An aspartate on a helix of this sulfotransferase family protein from Alphaproteobacteria offers a binder several holds at once: a backbone to pair with, a carboxylate to accept hydrogen bonds and a flank to lean on. The binder here is a nanobody, examined as a ranked series of variants. Its structures, and every rise or fall in binding, are computed and have not been checked by experiment.

Target sequence: MILSFAHRFIFVRGRKVAGTSLEIALSTICGPDDIIPPMIAVDERRRQDMNGRCGNYSDFPAFEAAYRTLVRETPFEQLHRLAPPASRYSAHMSLAAIIRERGGALDGFRVVVAQRCPYARVLSALNMVNAFDAYRRGGEMRDDVATLPALFDRALARGTLHALRNIDLYRDPDGARTATVIRYEQLQAGLDGFLDEIGYAGRITVPHAKKGLMANELDPAALLRPDQIAVIGTLFADEFETFGYPRL

Starting nanobody: EVQLLESGGGEVQPGGSLRLSCAASGFTISLSSMHWYRQAPGKQREWVSTIRLSGSTSYASSVKGRFTISRDNAKNTLYLQMSSLRAEDTAVYYCAKLIIISGTFKFGLYWGQGTLVTVKP

This is the structural model for those sequences.
């Protein structure tokens, strides 16, 4: 999440929508008093390389500065050993929780989110599990998409697919705000439009935006069973309707 | 087009009960998260309750245990059963759903006209 006082916006970071890349991009225009929670060290290094800001997320400015220094000075191959310091603001903090933390001080702030086709979001999440499972088996990678139906069944049985419901993050406790949606499928154009909306004259290239486009080329009907496709249609029915994504 | 029509408001004594209704058209209520909000005179509008696609429910702490959100999918209607009503529950009550604002890249809550609930002192 980002809370920008300089530009008067709230960025609510959903899952599997290039939210990390958008947060890095937006952090480059943030002011010194803006609230920009820490990322995992690999992503924080990427933010530092783009001159993005990070800070004002705790009562302890010295620990925030120490984390920035550690990330800058740690060799890339060792960054995974660093942990971000405690923050009052989580990575996927809901709009309601952000407003509750600040009280009424956010009246008149713009809200910006990213959204992505729910099918592509589920497939992206299952592919991430595949990578972690390969690591746990002693480094043999499974690039075989044939495991996706089994991973889906496991995620459904464990209830972990519900965590991908980004729409649950967007409830406004006052109900008065409209939010700008940046579509993953048009990520750079969506960011440019938001910069125009807030009156920002510059432009920011979204890091790795072209890599995100490859995930939209996956055919969910070729990778999942018809019953699993139907479960996604039901579980995310409100996202399909609200954001106008087609159902299969 | 989306339409929401609230009804069932009125005057009630403290400790009394009311059932609010919200007739929905232009969409299928069971395929949306549906909300109740309220606005007391001179105050900001506040969230009251949500029912999700799954049927799971959430409540503001001020109404939990006293109010029950439900829906009738066959009638395409949302309900709020209110009990143990207090003077501070006096407000205009709105049902709401999230929509894309036509012709834009924006989304927000669409509101019904509201129904007045008055709890006498």
């Amino acid at each position: 999440m980002i809370l920008s006082f300089a530009h008067r916006f709230i960025f609510v970071r959903g899952r599997k929508v290039a939210g990390t890349s958008l947060e890095i991009a937006l952090s480059t225009i943030c002011g010194p008093d803006d609230i920009i929670p820490p990322m995992i060290a690999v992503d924080e290094r990427r933010r530092q390389d783009m001159n993005g800001r990070c800070g004002n997320y705790s009562d302890f400015p010295a620990f925030e500065a120490a984390y920035r220094t550690l990330v800058r000075e740690t060799p890339f191959e060792q960054l995974h050993r660093l942990a971000p310091p405690a923050s009052r603001y989580s990575a996927h903090m809901s709009l309601a929780a952000i407003i509750r933390e600040r009280g009424g001080a956010l009246d008149g702030f713009r809200v910006v989110v990213a959204q992505r086709c729910p099918y592509a979001r589920v497939l992206s999440a299952l592919n991430m599990v595949n990578a972690f499972d390969a690591y746990r088996r002693g480094g043999e990678m499974r690039d075989d998409v044939a495991t996706l139906p089994a991973l889906f069944d496991r995620a459904l049985a464990r209830g972990t697919l519900h965590a991908l419901r980004n729409i649950d993050l967007y409830r406004d406790p006052d109900g008065a705000r409209t939010a700008t949606v940046i579509r993953y499928e048009q990520l750079q154009a969506g960011l440019d439009g938001f910069l125009d909306e807030i009156g920002y004259a510059g432009r920011i290239t979204v890091p790795h935006a072209k890599k995100g486009l490859m995930a939209n080329e996956l055919d969910p009907a070729a990778l999942l069973r018809p019953d699993q496709i139907a479960v996604i249609g039901t579980l995310f029915a409100d996202e399909f309707e609200t954001f106008g994504y087609p159902r299969l | 087009e989306v339409q929401l029509l609230e009804s069932g408001g009125g005057e009630v004594q403290p400790g009394g009960s009311l059932r609010l209704s919200c007739a929905a058209s232009g969409f299928t209520i069971s395929l949306s998260s549906m909300h109740w909000y309220r606005q007391a005179p001179g105050k900001q509008r506040e969230w009251v309750s949500t029912i999700r696609l799954s049927g799971s429910t959430s409540y503001a702490s001020s109404v939990k245990g006293r109010f029950t959100i439900s829906r009738d999918n066959a009638k395409n209607t949302l309900y709020l059963q209110m009990s143990s009503l207090r003077a501070e529950d006096t407000a205009v009550y709105y049902c709401a759903k999230l929509i894309i604002i036509s012709g834009t890249f924006k989304f927000g809550l669409y509101w019904g006209q509201g129904t007045l609930v008055t709890v006498k002192p």

Both chains are numbered sequentially, without an antibody scheme, which makes the aspartate Asp238. The nanobody's CDR1 hydrogen-bonds to it through Ser33 and the backbone of Leu31, while Leu53 of CDR2 rests against it. Framework residues Tyr37 and Trp47 meet the target loop from Arg171 to Gly175. CDR3 pairs its backbone with the target strand at Ala179 and Val181, and its Lys97 and Lys106 form salt bridges with target Glu241 and Glu197, respectively. Each trial edits the incumbent, the best design so far.

Trial 1 makes S32R in CDR1, and computed binding goes down sharply. The serine only grazes target Asp238, and the arginine variant cannot be placed reliably. A positive charge might seem to suit this acidic neighbourhood, but the long side chain may simply lack room.

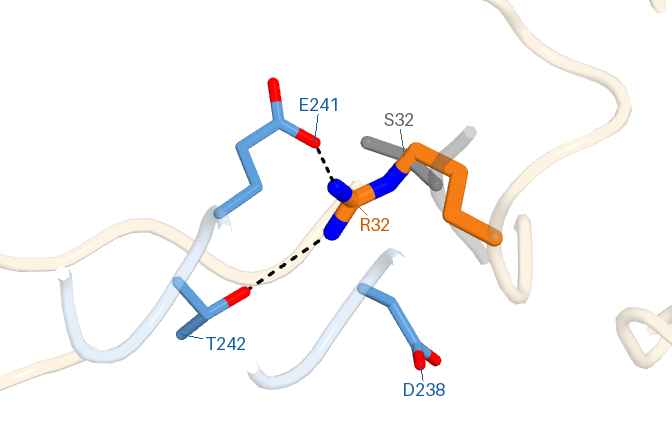
S32R beside target Asp238, Glu241 and Thr242, with the old side chain gray, the new one orange and target residues blue. Here and below, any dashes link polar atoms that lie close in one sampled model; the description keeps to bonds found in a majority of the models.

Trial 2, F105H+L109G in CDR3, is predicted to bind far worse. In the incumbent, Phe105 shares a backbone hydrogen bond with target Val181, and Leu109 brushes target Gly175. The variant yields no dependable complex, so the loss cannot be traced to a contact or to either edit.

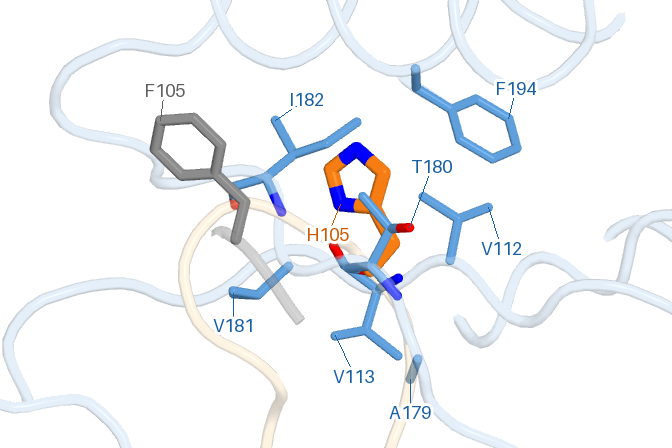
F105H laid onto the incumbent's pose, near target Ala179, Thr180 and Val181.

In trial 3, L53V+I100V is predicted to be tolerated, with no clear gain. The shorter Val53 in CDR2 still lies against target Ala237 and Asp238. In CDR3, Val100 settles on target Phe243, where isoleucine skims that ring along with Val181, Arg183 and Thr242. These modest aliphatic exchanges appear to preserve the fit, and neither is carried forward.

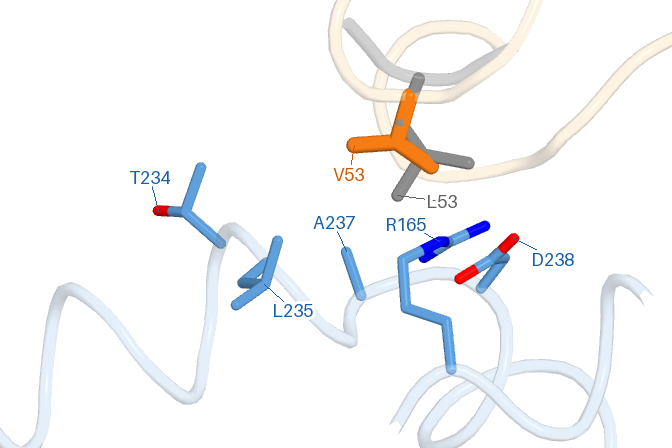
L53V with target Thr234, Leu235, Ala237 and Asp238.

With K106R in trial 4, predicted affinity is much lower. Lys106 of CDR3 lies along target Ala179 and pairs with Glu197, close to the like charge of target Arg110. Arginine keeps the charge, yet its variant has no trustworthy placement. The shape of the cationic group therefore seems to matter too.

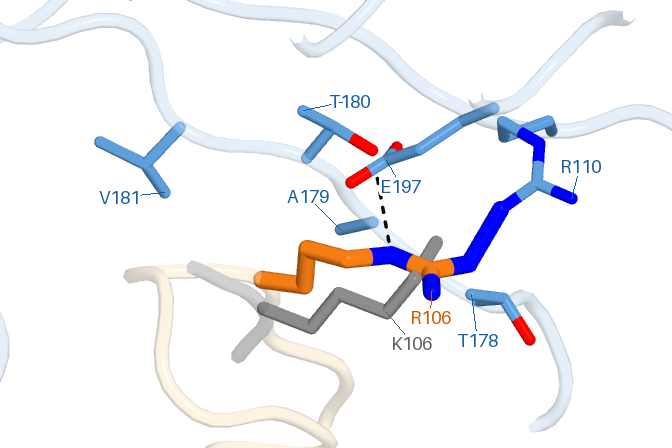
K106R among target Arg110, Ala179 and Glu197.

Trial 5, L31R+F105L, underperforms heavily in silico. The binder's Leu31 covers target Ala237 and bonds to the backbone of Asp238, while its Phe105 bonds to that of target Val181. The new contacts are uncertain. Arginine may be a poor partner for the alanine's methyl group, but the two edits cannot be separated.

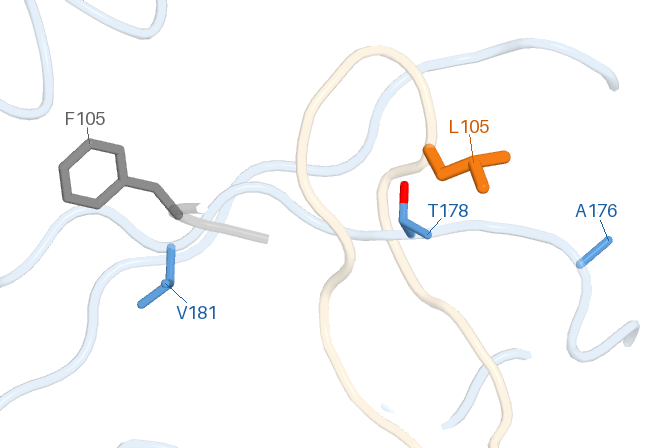
F105L superimposed on the incumbent's pose, with target Ala176, Thr178 and Val181.

Trial 6 makes F107L in CDR3, which is predicted to bind far better and becomes the incumbent. The phenylalanine touches target Val113, Tyr170, Ala179, Val181 and Phe243. Leucine keeps only the packing against Tyr170 and Phe243, along with the backbone hydrogen bond to Ala179. Elsewhere, binder His35, Tyr37 and Lys106 gain contact with target Arg171, Pro173 and Thr178, respectively, while binder Gln44 loses its hydrogen bond to target Asp107. The smaller side chain plausibly lets the surrounding interface seat more closely.

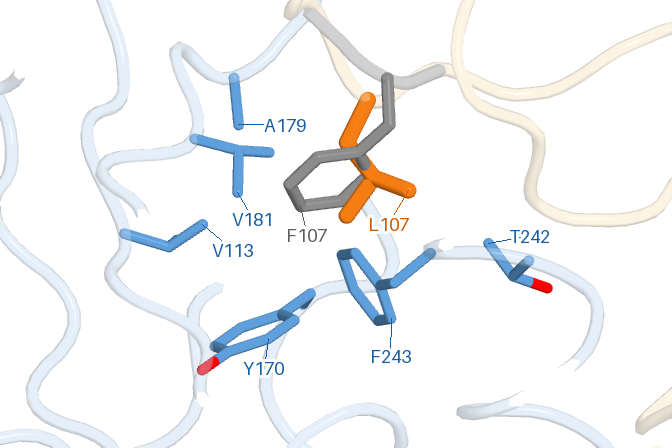
F107L among target Val113, Tyr170, Val181 and Phe243.

In trial 7, L31V+L98I is predicted to be severely damaging. Leu31 of CDR1 sits on target Ala237, and Leu98 of CDR3 meets target Ile167 while its backbone bonds to Thr242. No reliable arrangement emerges for the variant. Both replacements branch next to the backbone and might disturb its hydrogen bonding, though either alone could be responsible.

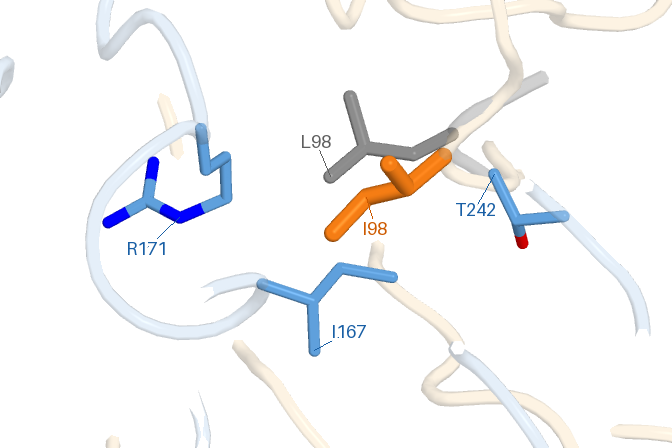
L98I laid onto the incumbent's pose, beside target Ile167, Arg171 and Thr242.

Trial 8 introduces L107Y, and computed binding goes down steeply. The leucine fits against target Tyr170 and Phe243, whereas the tyrosine's contacts cannot be assigned. Since phenylalanine also ranks well below leucine, this pocket appears to accommodate an aromatic ring poorly.

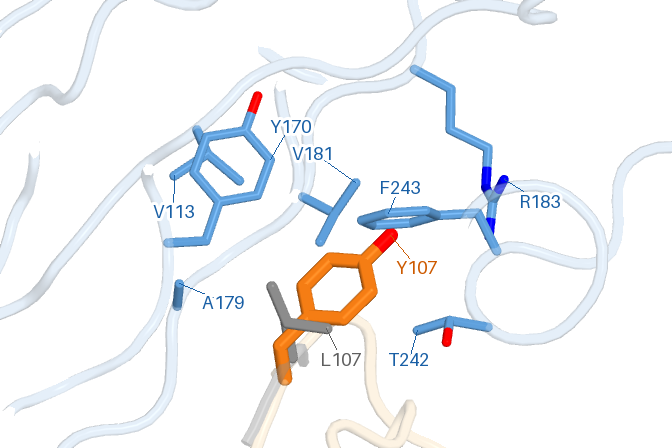
L107Y superimposed on the incumbent's pose, with target Tyr170, Ala179 and Phe243.

K106V, in trial 9, gives far lower predicted affinity. In this incumbent, Lys106 leans on target Thr178, hydrogen-bonds to Thr180 and forms the salt bridge with Glu197. Valine has neither the reach nor the charge for those polar contacts, a likely explanation although the variant's complex remains undefined.

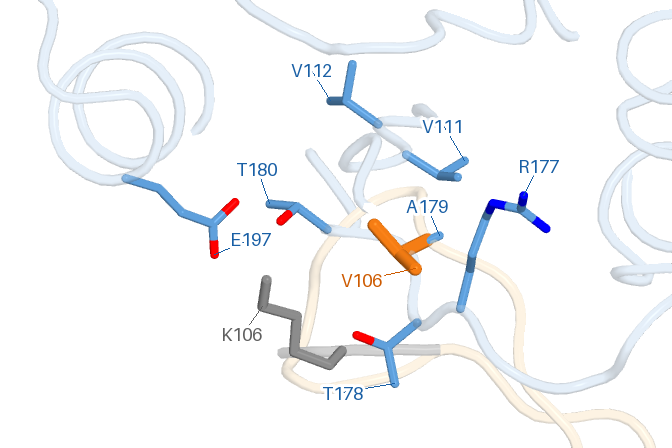
K106V laid onto the incumbent's pose, near target Thr178, Thr180 and Glu197.

Trial 10, S102P+F105N in CDR3, outperforms the incumbent in silico, and both edits are carried forward. Neither serine nor proline at 102 holds a lasting contact with the target, and Asn105 keeps the backbone bond to target Val181. Binder Lys106 loses its packing on target Thr178. The contacts do not explain the gain, which might come from proline shaping the loop or from replacing a little-used hydrophobic ring.

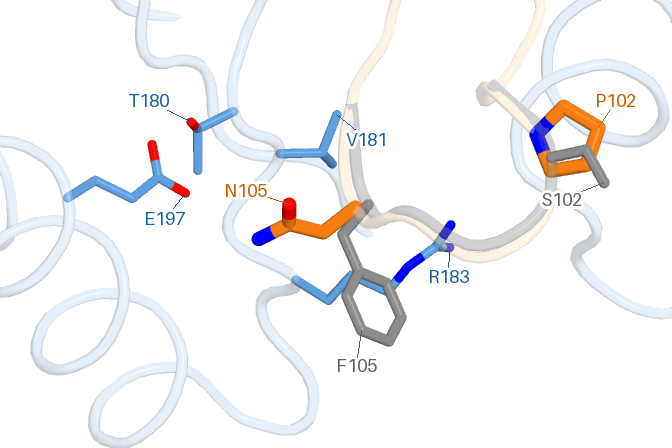
S102P+F105N with target Thr180, Val181 and Arg183.

Trial 11 makes S32D, and predicted affinity is about unchanged, so the incumbent stays. Where serine lightly touches target Asp238, aspartate puts a negative charge near both Asp238 and Glu241, and binder Lys97 loses its salt bridge to the latter. These changes look unfavorable and do not account for the even result. Taken with S32R, the trial suggests that size matters more than charge here.

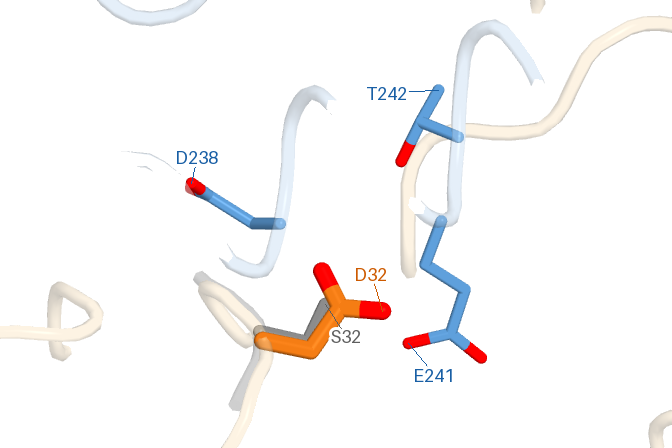
S32D beside target Asp238, Glu241 and Thr242.

In trial 12, N105Q+K106Y is predicted to bind much worse. The incumbent's Asn105 pairs with the backbone of target Val181, and its Lys106 engages target Thr180 and Glu197. The variant's placement is uncertain, but tyrosine cannot supply that salt bridge. This agrees with the other edits at 106, without excluding a cost from the glutamine.

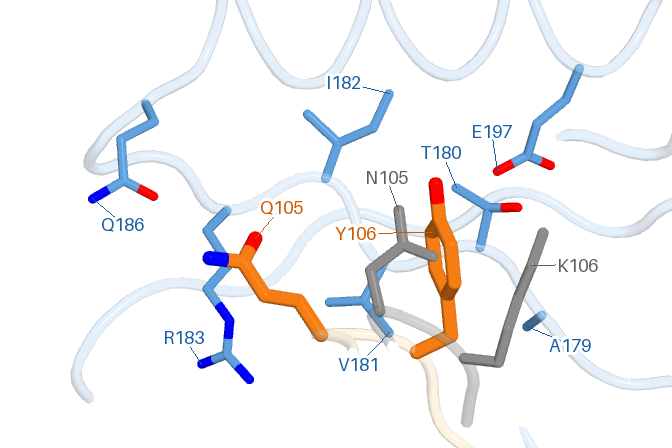
N105Q+K106Y laid onto the incumbent's pose, near target Thr180, Val181 and Glu197.

Trial 13, L98Y+L107G, underperforms by a wide margin in silico. The binder's Leu98 contacts target Ile167, and its Leu107 contacts target Tyr170 and Phe243. With no dependable structure for the variant, crowding by tyrosine and a cavity left by glycine are both possible causes.

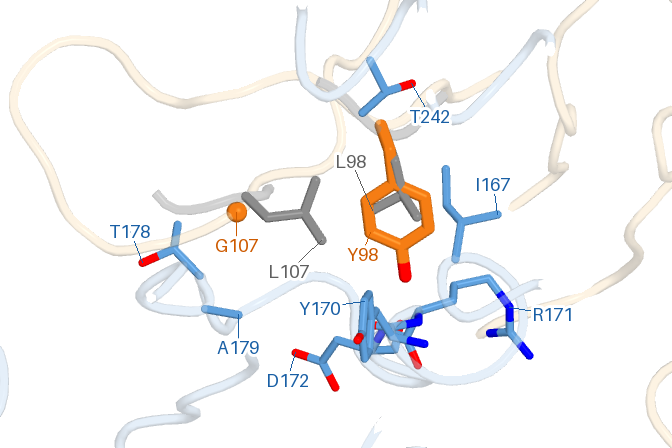
L98Y+L107G superimposed on the incumbent's pose, with target Ile167, Tyr170 and Ala179.

Trial 14 combines L53P+N105G, a pair that is predicted to be advantageous and gives the new incumbent. Pro53 keeps the leucine's contacts with target Ala237 and Asp238, while Gly105 gives up the backbone bond and merely skirts target Val181. Binder Ser33 gains a hydrogen bond to target Arg165, and binder Lys106 trades its bond to target Thr180 for packing on Thr178 and Ala179. A stiffer CDR2 or a more pliable CDR3 could allow this adjustment, and neither edit can take sole credit.

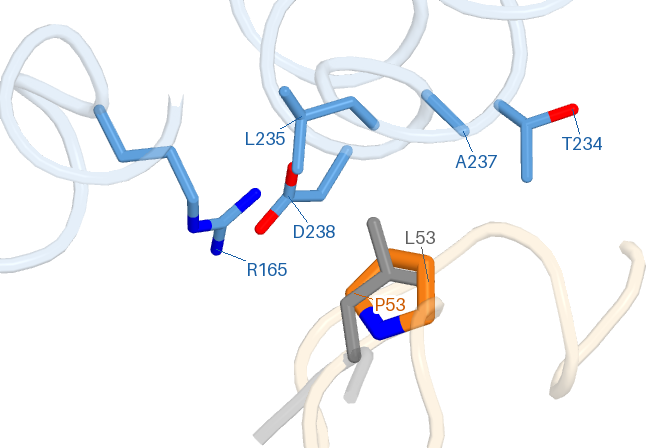
L53P with target Arg165, Ala237 and Asp238.

With P53H in trial 15, computed binding goes down. Histidine leaves the proline's place on target Ala237 and Asp238 to lie against Leu235 and bond to its backbone. Binder Ser33 also loses its link to target Arg165. The new contacts apparently do not repay those surrendered, and proline stays.

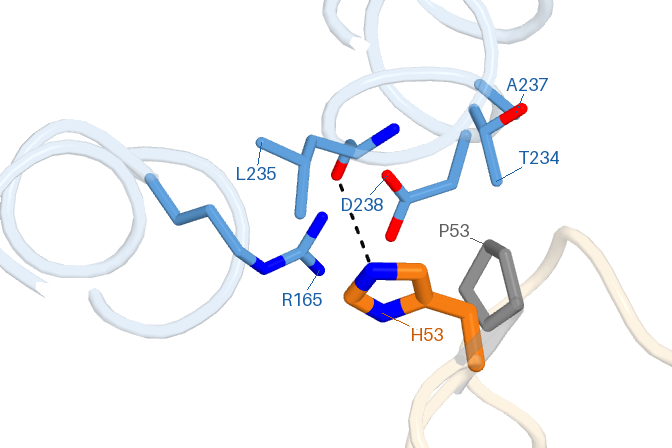
P53H near target Arg165, Leu235, Ala237 and Asp238.

The best design overall is that of trial 14, which carries L53P+S102P+F105G+L107 in place of Phe107. It is predicted to bind far better than the start, and its interface is modelled with confidence.

Final nanobody: EVQLLESGGGEVQPGGSLRLSCAASGFTISLSSMHWYRQAPGKQREWVSTIRPSGSTSYASSVKGRFTISRDNAKNTLYLQMSSLRAEDTAVYYCAKLIIIPGTGKLGLYWGQGTLVTVKP

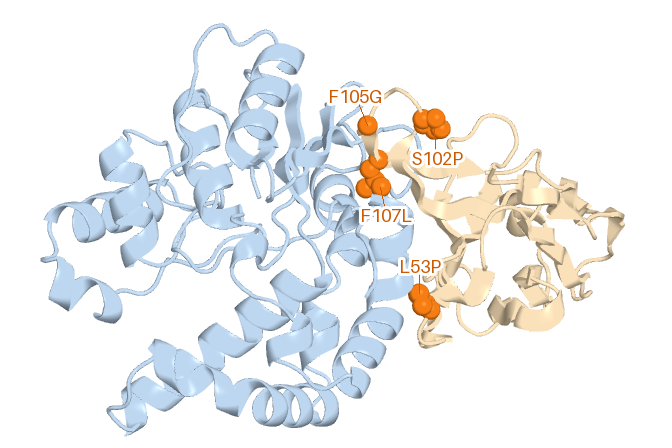
The whole final complex, with the target pale blue, the binder pale orange and side chains that differ from the start as orange spheres.

The predictions favor, most clearly, a CDR3 with leucine at 107 against target Tyr170 and Phe243, its backbone paired with Ala179, and lysine at 106 reaching target Glu197. On the target's Ala237 and Asp238 they favor a nonpolar residue at binder position 53, proline in the best design, with a small residue nearby at 32. The binder's Leu31 and Leu98 seem worth keeping, and Pro102 and Gly105 appear to suit its loop, though this evidence comes only from paired edits. Untested positions complete the modelled interface: binder Ser33 bonds to target Arg165 and Asp238, binder His35, Tyr37 and Trp47 gather around target Arg171, and binder Arg52 and Lys97 pair with target Asp168 and Glu241. In the binder, the predictions argue against aromatic rings at 107, arginine at 32, histidine at 53 and replacing Lys106, even with another positive charge.